Biochemist: The target is acetone carboxylase, possibly just one domain of it. Where does our nanobody sit?

Structural biologist: Across the target's strands, helices and loops. All structures and outcomes here are model predictions, untested by experiment.

Biochemist: Numbering runs sequentially along each chain, without an antibody scheme.

Target: MNFPGLSDTSSPSPSTPQCSAKGCRADAVWVLAWNNPKVHTPERRKTWLACEEHREHLSKFLGMRGFLKDVVRLTDWESSAADR

Starting nanobody: QVQLQESGGGLVQAGGSLRLSCAASGRIGDDDTMGWFRQAPGKEREFVAAIDWSDGYTNYADSVKGRFTISRDNAKNTVYLQMNSLKPEDTAVYYCAALLMDPGGYLKDYWGQGTQVTVSS

Does D52E in CDR2 gain or lose affinity?

Structural biologist: It loses a great deal of predicted affinity. Glutamate keeps aspartate's bonds to target H40 and R44 and adds a salt bridge to K46, but binder F37 leaves target V39. The longer chain may shift the fit.

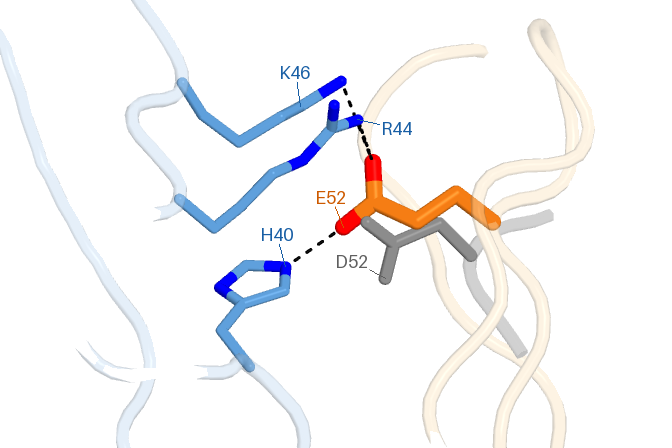
D52E beside target H40, R44 and K46, with the old side chain gray, the new one orange and target residues blue. Only one of the repeated predictions is pictured each time, with dashes for its possible hydrogen bonds; the discussion ignores those that don't recur across predictions.

Biochemist: Does M101L in CDR3 compromise recognition?

Structural biologist: No, predicted recognition improves. Methionine lies against target W34, W48 and F67; leucine also reaches F61. A compact, branched hydrocarbon probably fills this aromatic pocket better. The variant becomes the parent sequence.

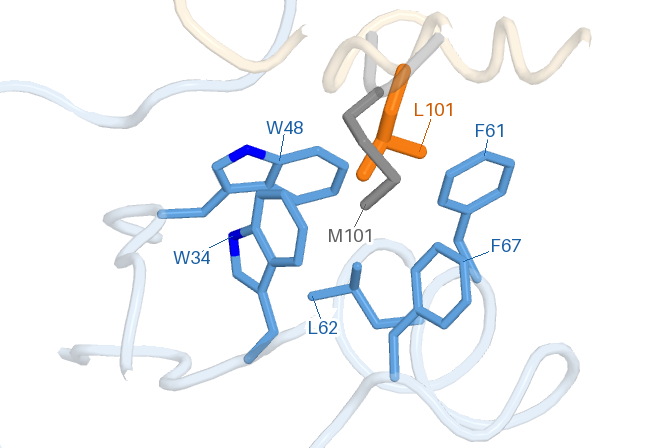
M101L among target W34, W48, F61, L62 and F67.

Biochemist: Would D102G, next door, make a stronger or weaker candidate?

Structural biologist: Weaker, by prediction. Both residues only graze target W48 and F61, so contacts don't explain it. Glycine may loosen the loop.

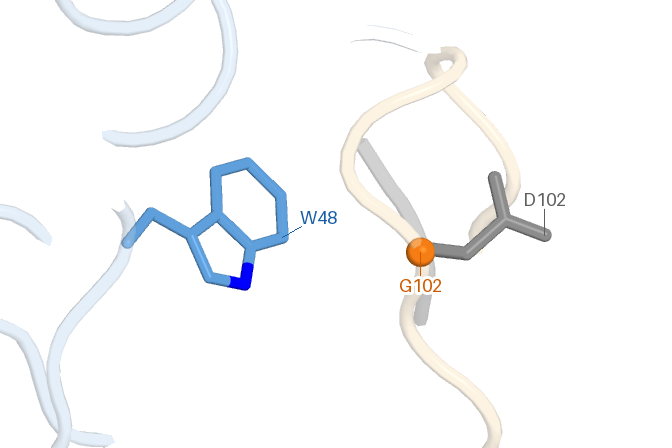
D102G near target W48.

Biochemist: Does L99Y in CDR3 undermine what the parent sequence does well?

Structural biologist: No, it is expected to keep pace. Tyrosine retains leucine's contact with target V39 and adds K38, but binder D109 loses its salt bridge to K38, perhaps offsetting any gain. Leucine stays.

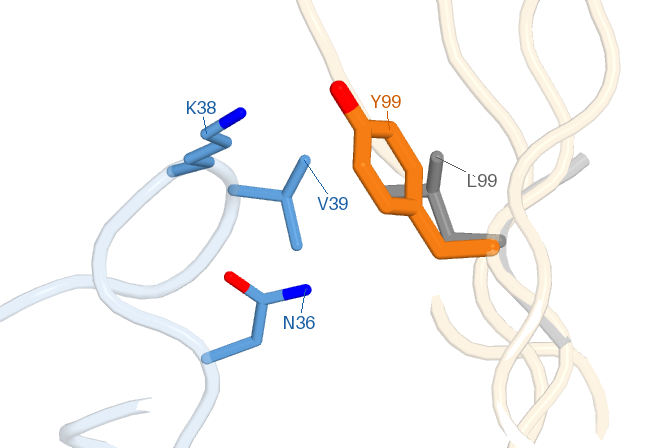
L99Y beside target N36, K38 and V39.

Biochemist: Does L99R gain or lose affinity?

Structural biologist: Predicted affinity falls sharply, and no reliable binding arrangement emerges. Replacing leucine with a positive charge beside the target's hydrophobic V39 and positive K38 is plausibly the trouble.

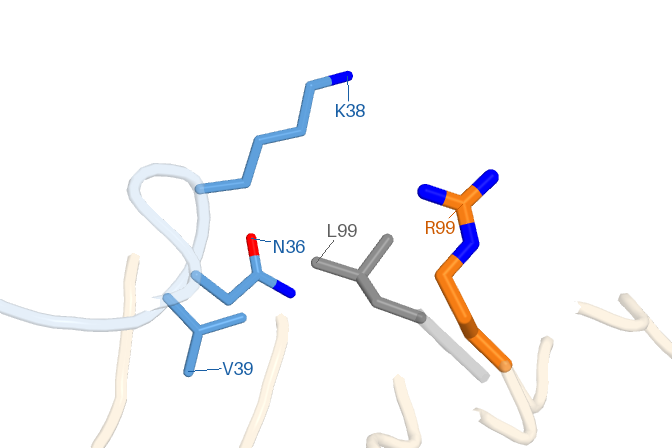
L99R with target N36, K38 and V39.

Biochemist: Does L101F compromise recognition?

Structural biologist: Yes, severely, in the model. Phenylalanine keeps leucine's partners and adds target L62, while binder Y57 loses contact with target H40 and the backbone of T41. The ring may be too bulky for the pocket, displacing CDR2.

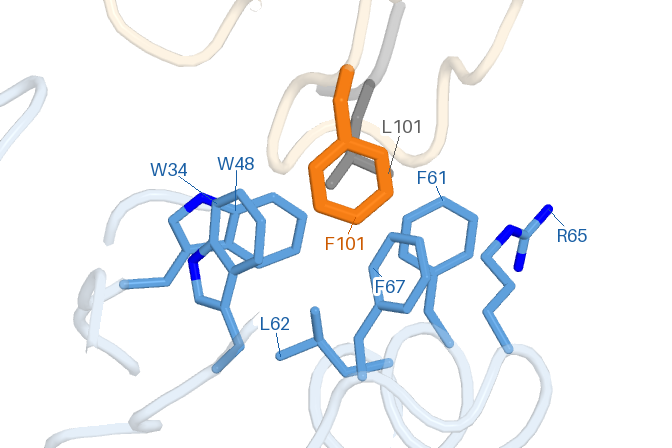
L101F among target W34, W48, F61, L62, R65 and F67.

Biochemist: Is T33L in CDR1 a stronger or weaker candidate?

Structural biologist: Much weaker, the prediction suggests. Threonine nestles against target V39, whereas with leucine the complex cannot be placed with confidence. There is probably no room for a longer side chain.

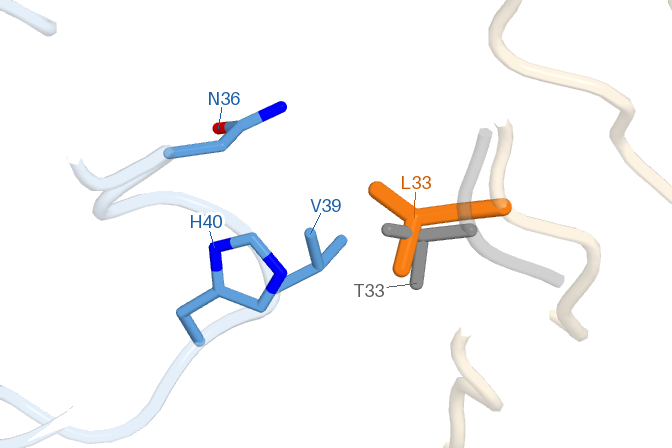
T33L near target N36, V39 and H40.

Biochemist: Does L99F undermine the parent sequence?

Structural biologist: No, it is predicted to build on it. Like leucine, phenylalanine meets target V39, and binder N59 and L107 pick up target T41 and F67, respectively. The ring may cover V39 better, and without tyrosine's hydroxyl, the D109 salt bridge survives. This is now the parent sequence.

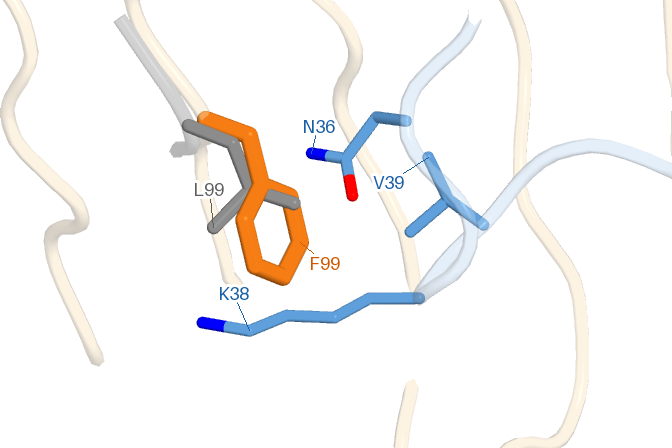
L99F beside target N36, K38 and V39.

Biochemist: Does L101I/L107A, both in CDR3, gain or lose affinity?

Structural biologist: It gains predicted affinity. Isoleucine keeps leucine's aromatic partners, while the smaller alanine at 107 retains target R65 and trades F67 for F61. Binder D31 also exchanges its salt bridge to target K46 for a backbone hydrogen bond. The loop may settle more comfortably, though neither edit can be credited alone. Both enter the parent sequence.

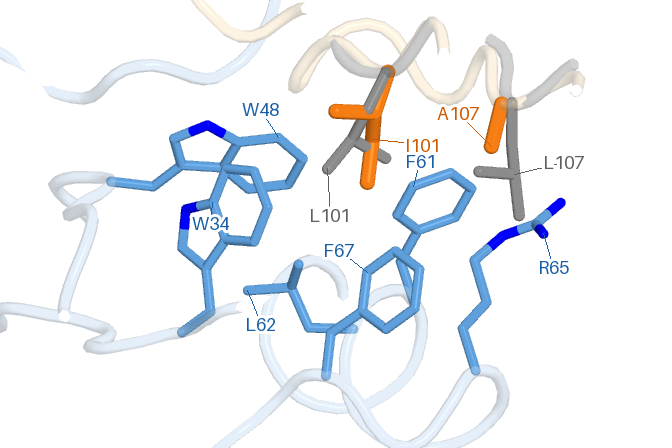
L101I/L107A among target W34, W48, F61, L62, R65 and F67.

Biochemist: Does I101W compromise recognition?

Structural biologist: Yes, modelled recognition suffers badly. Tryptophan reaches beyond isoleucine's partners to target L62 and R65, but binder A107 loses target F61. As with phenylalanine, the extra contacts probably reflect crowding.

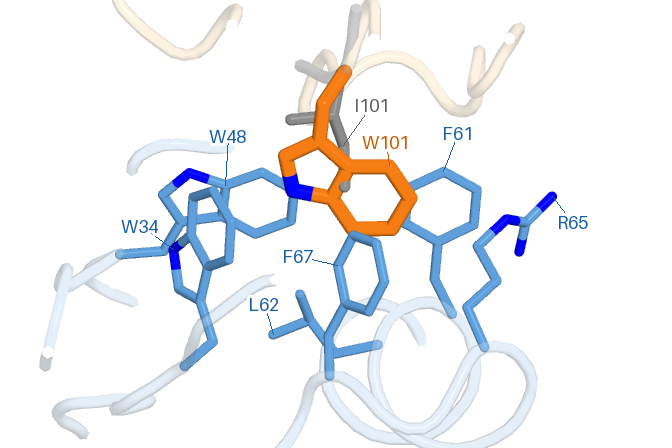
I101W among target W34, W48, F61, L62, R65 and F67.

Biochemist: Is G105D in CDR3 stronger or weaker?

Structural biologist: Neither; it is predicted to be about equivalent. Glycine merely brushes target F61, whereas aspartate forms a salt bridge with target K22. That pairing may be too exposed to water to add much. Glycine stays.

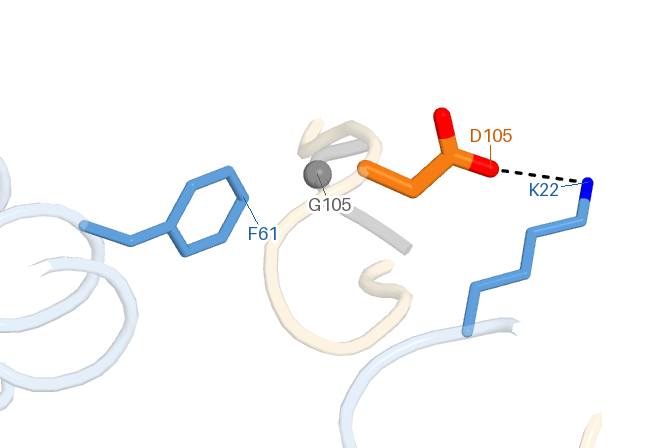
G105D near target K22 and F61.

Biochemist: Does I101Q undermine the parent sequence?

Structural biologist: Yes, according to the prediction. Glutamine keeps target W34, W48 and F67 and hydrogen-bonds to R65, but loses F61. Burying a polar amide among aromatic rings likely costs more than the bond repays.

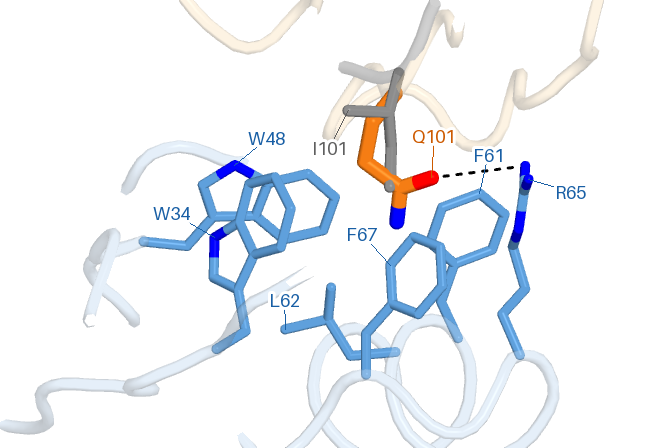
I101Q among target W34, W48, F61, L62, R65 and F67.

Biochemist: Does D55G/Y57I in CDR2 gain or lose affinity?

Structural biologist: Predicted affinity is about unchanged. Glycine gives up the salt bridge to target R44. Isoleucine still touches R44 but lacks tyrosine's contact with H40 and hydrogen bonds to T41. Those interactions seem dispensable, although the edits could mask each other. Neither is kept.

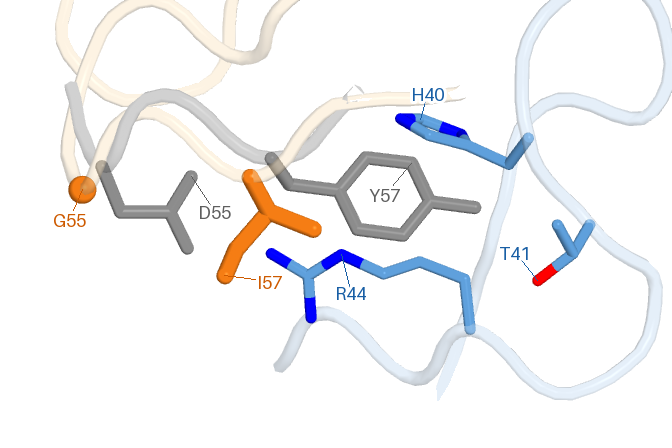
D55G/Y57I beside target H40, T41 and R44.

Biochemist: Does T33V compromise recognition?

Structural biologist: No, computed recognition is essentially unaffected. Valine has threonine's shape and likewise rests against target V39, suggesting that size matters more here than the hydroxyl. Threonine stays.

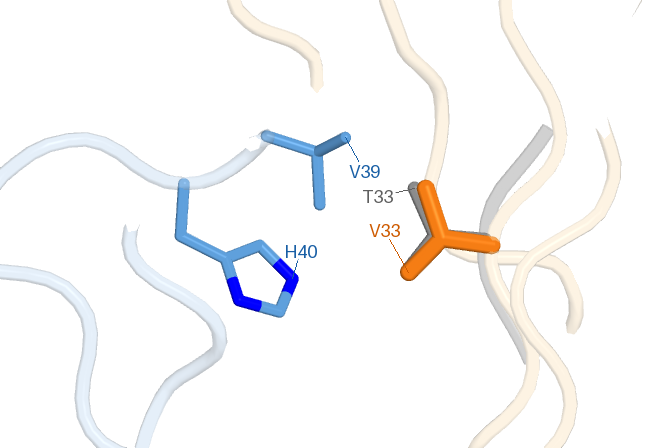
T33V beside target V39 and H40.

Biochemist: Is Y57M stronger or weaker?

Structural biologist: About equivalent, the model suggests. Methionine holds on to target R44 while losing H40 and T41. Tyrosine stays, but its hydrogen bonds apparently contribute little, perhaps because water can replace them.

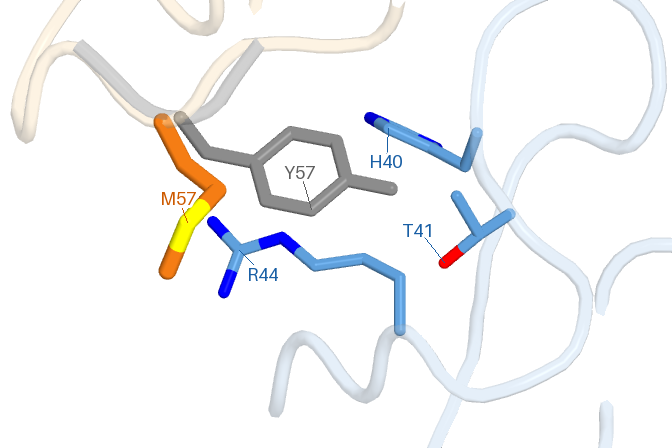
Y57M beside target H40, T41 and R44.

Biochemist: Does G105A/Y106E in CDR3 undermine the parent sequence?

Structural biologist: No, it keeps pace in the prediction. Both positions only skim target F61 before and after, which may explain their tolerance. Neither edit is carried forward.

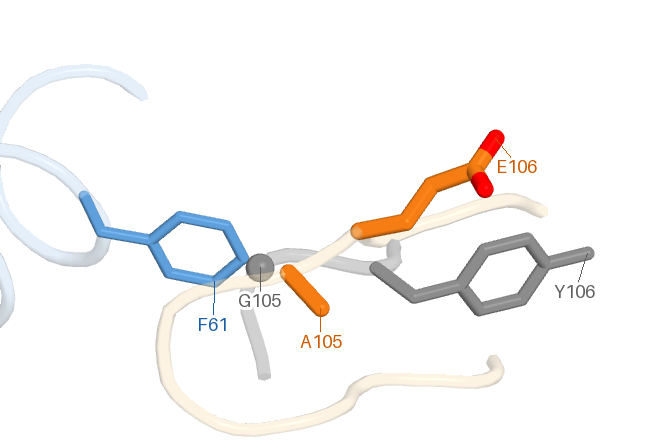
G105A/Y106E near target F61.

Biochemist: Does D31M/D52E, spanning CDR1 and CDR2, gain or lose affinity?

Structural biologist: It loses predicted affinity. Methionine gives up D31's contact with target W34 and hydrogen bonds to K46 and W48. Glutamate preserves D52's polar bonds but leans on K46 instead of H40. D52E was unfavorable alone in the starting sequence, so D31M's share is unclear.

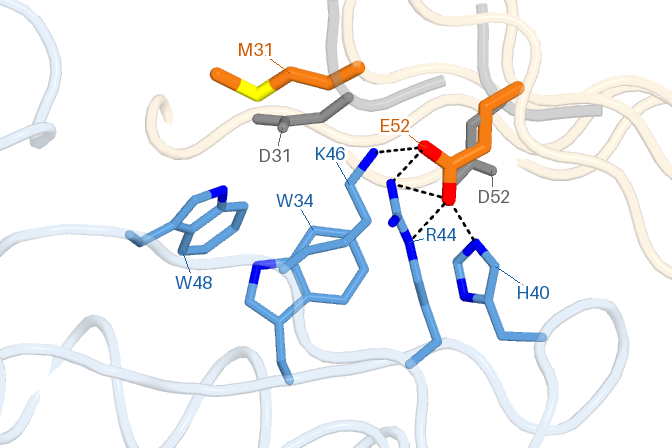
D31M/D52E with target W34, H40, R44, K46 and W48.

Biochemist: Which design comes out best?

Structural biologist: The one carrying L99F/M101I/L107A. It is predicted to bind far better than the start, with a confidently modelled interface.

Best design: QVQLQESGGGLVQAGGSLRLSCAASGRIGDDDTMGWFRQAPGKEREFVAAIDWSDGYTNYADSVKGRFTISRDNAKNTVYLQMNSLKPEDTAVYYCAAFLIDPGGYAKDYWGQGTQVTVSS

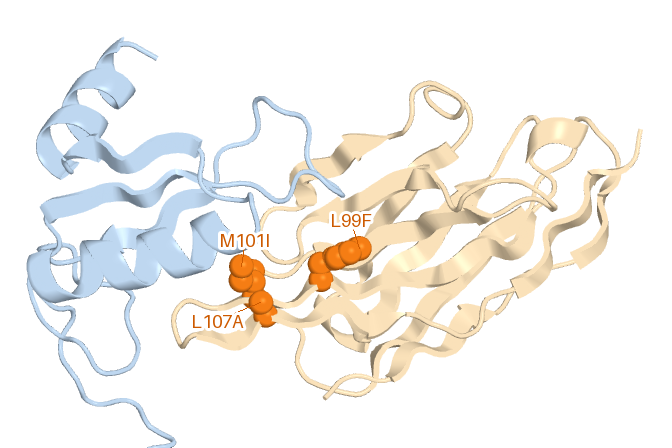
The final complex, with the target pale blue, the binder pale orange and side chains that differ from the start as orange spheres.

Biochemist: What does this target want from a binder?

Structural biologist: The predictions favor a close fit at two hydrophobic spots. Target V39 is enclosed by binder T33, F37, F47, A50 and F99. There, 33 should stay small, as threonine or valine, and 99 does best as phenylalanine. The target's aromatic pocket of W34, W48, F61 and F67 prefers a branched aliphatic residue at binder 101: leucine, or isoleucine paired with alanine at 107.

Around these spots, binder D52 meets target H40, R44 and K46, and favors aspartate over glutamate. Binder D31 bonds to target K46 and W48, and D109 pairs with target K38, though neither was varied alone. Binder positions 55, 57, 105 and 106 appear tolerant.

The predictions argue against leucine at 33, arginine at 99, aromatic rings or glutamine at 101, and glycine at 102. On this surface, fit appears to matter more than extra contacts.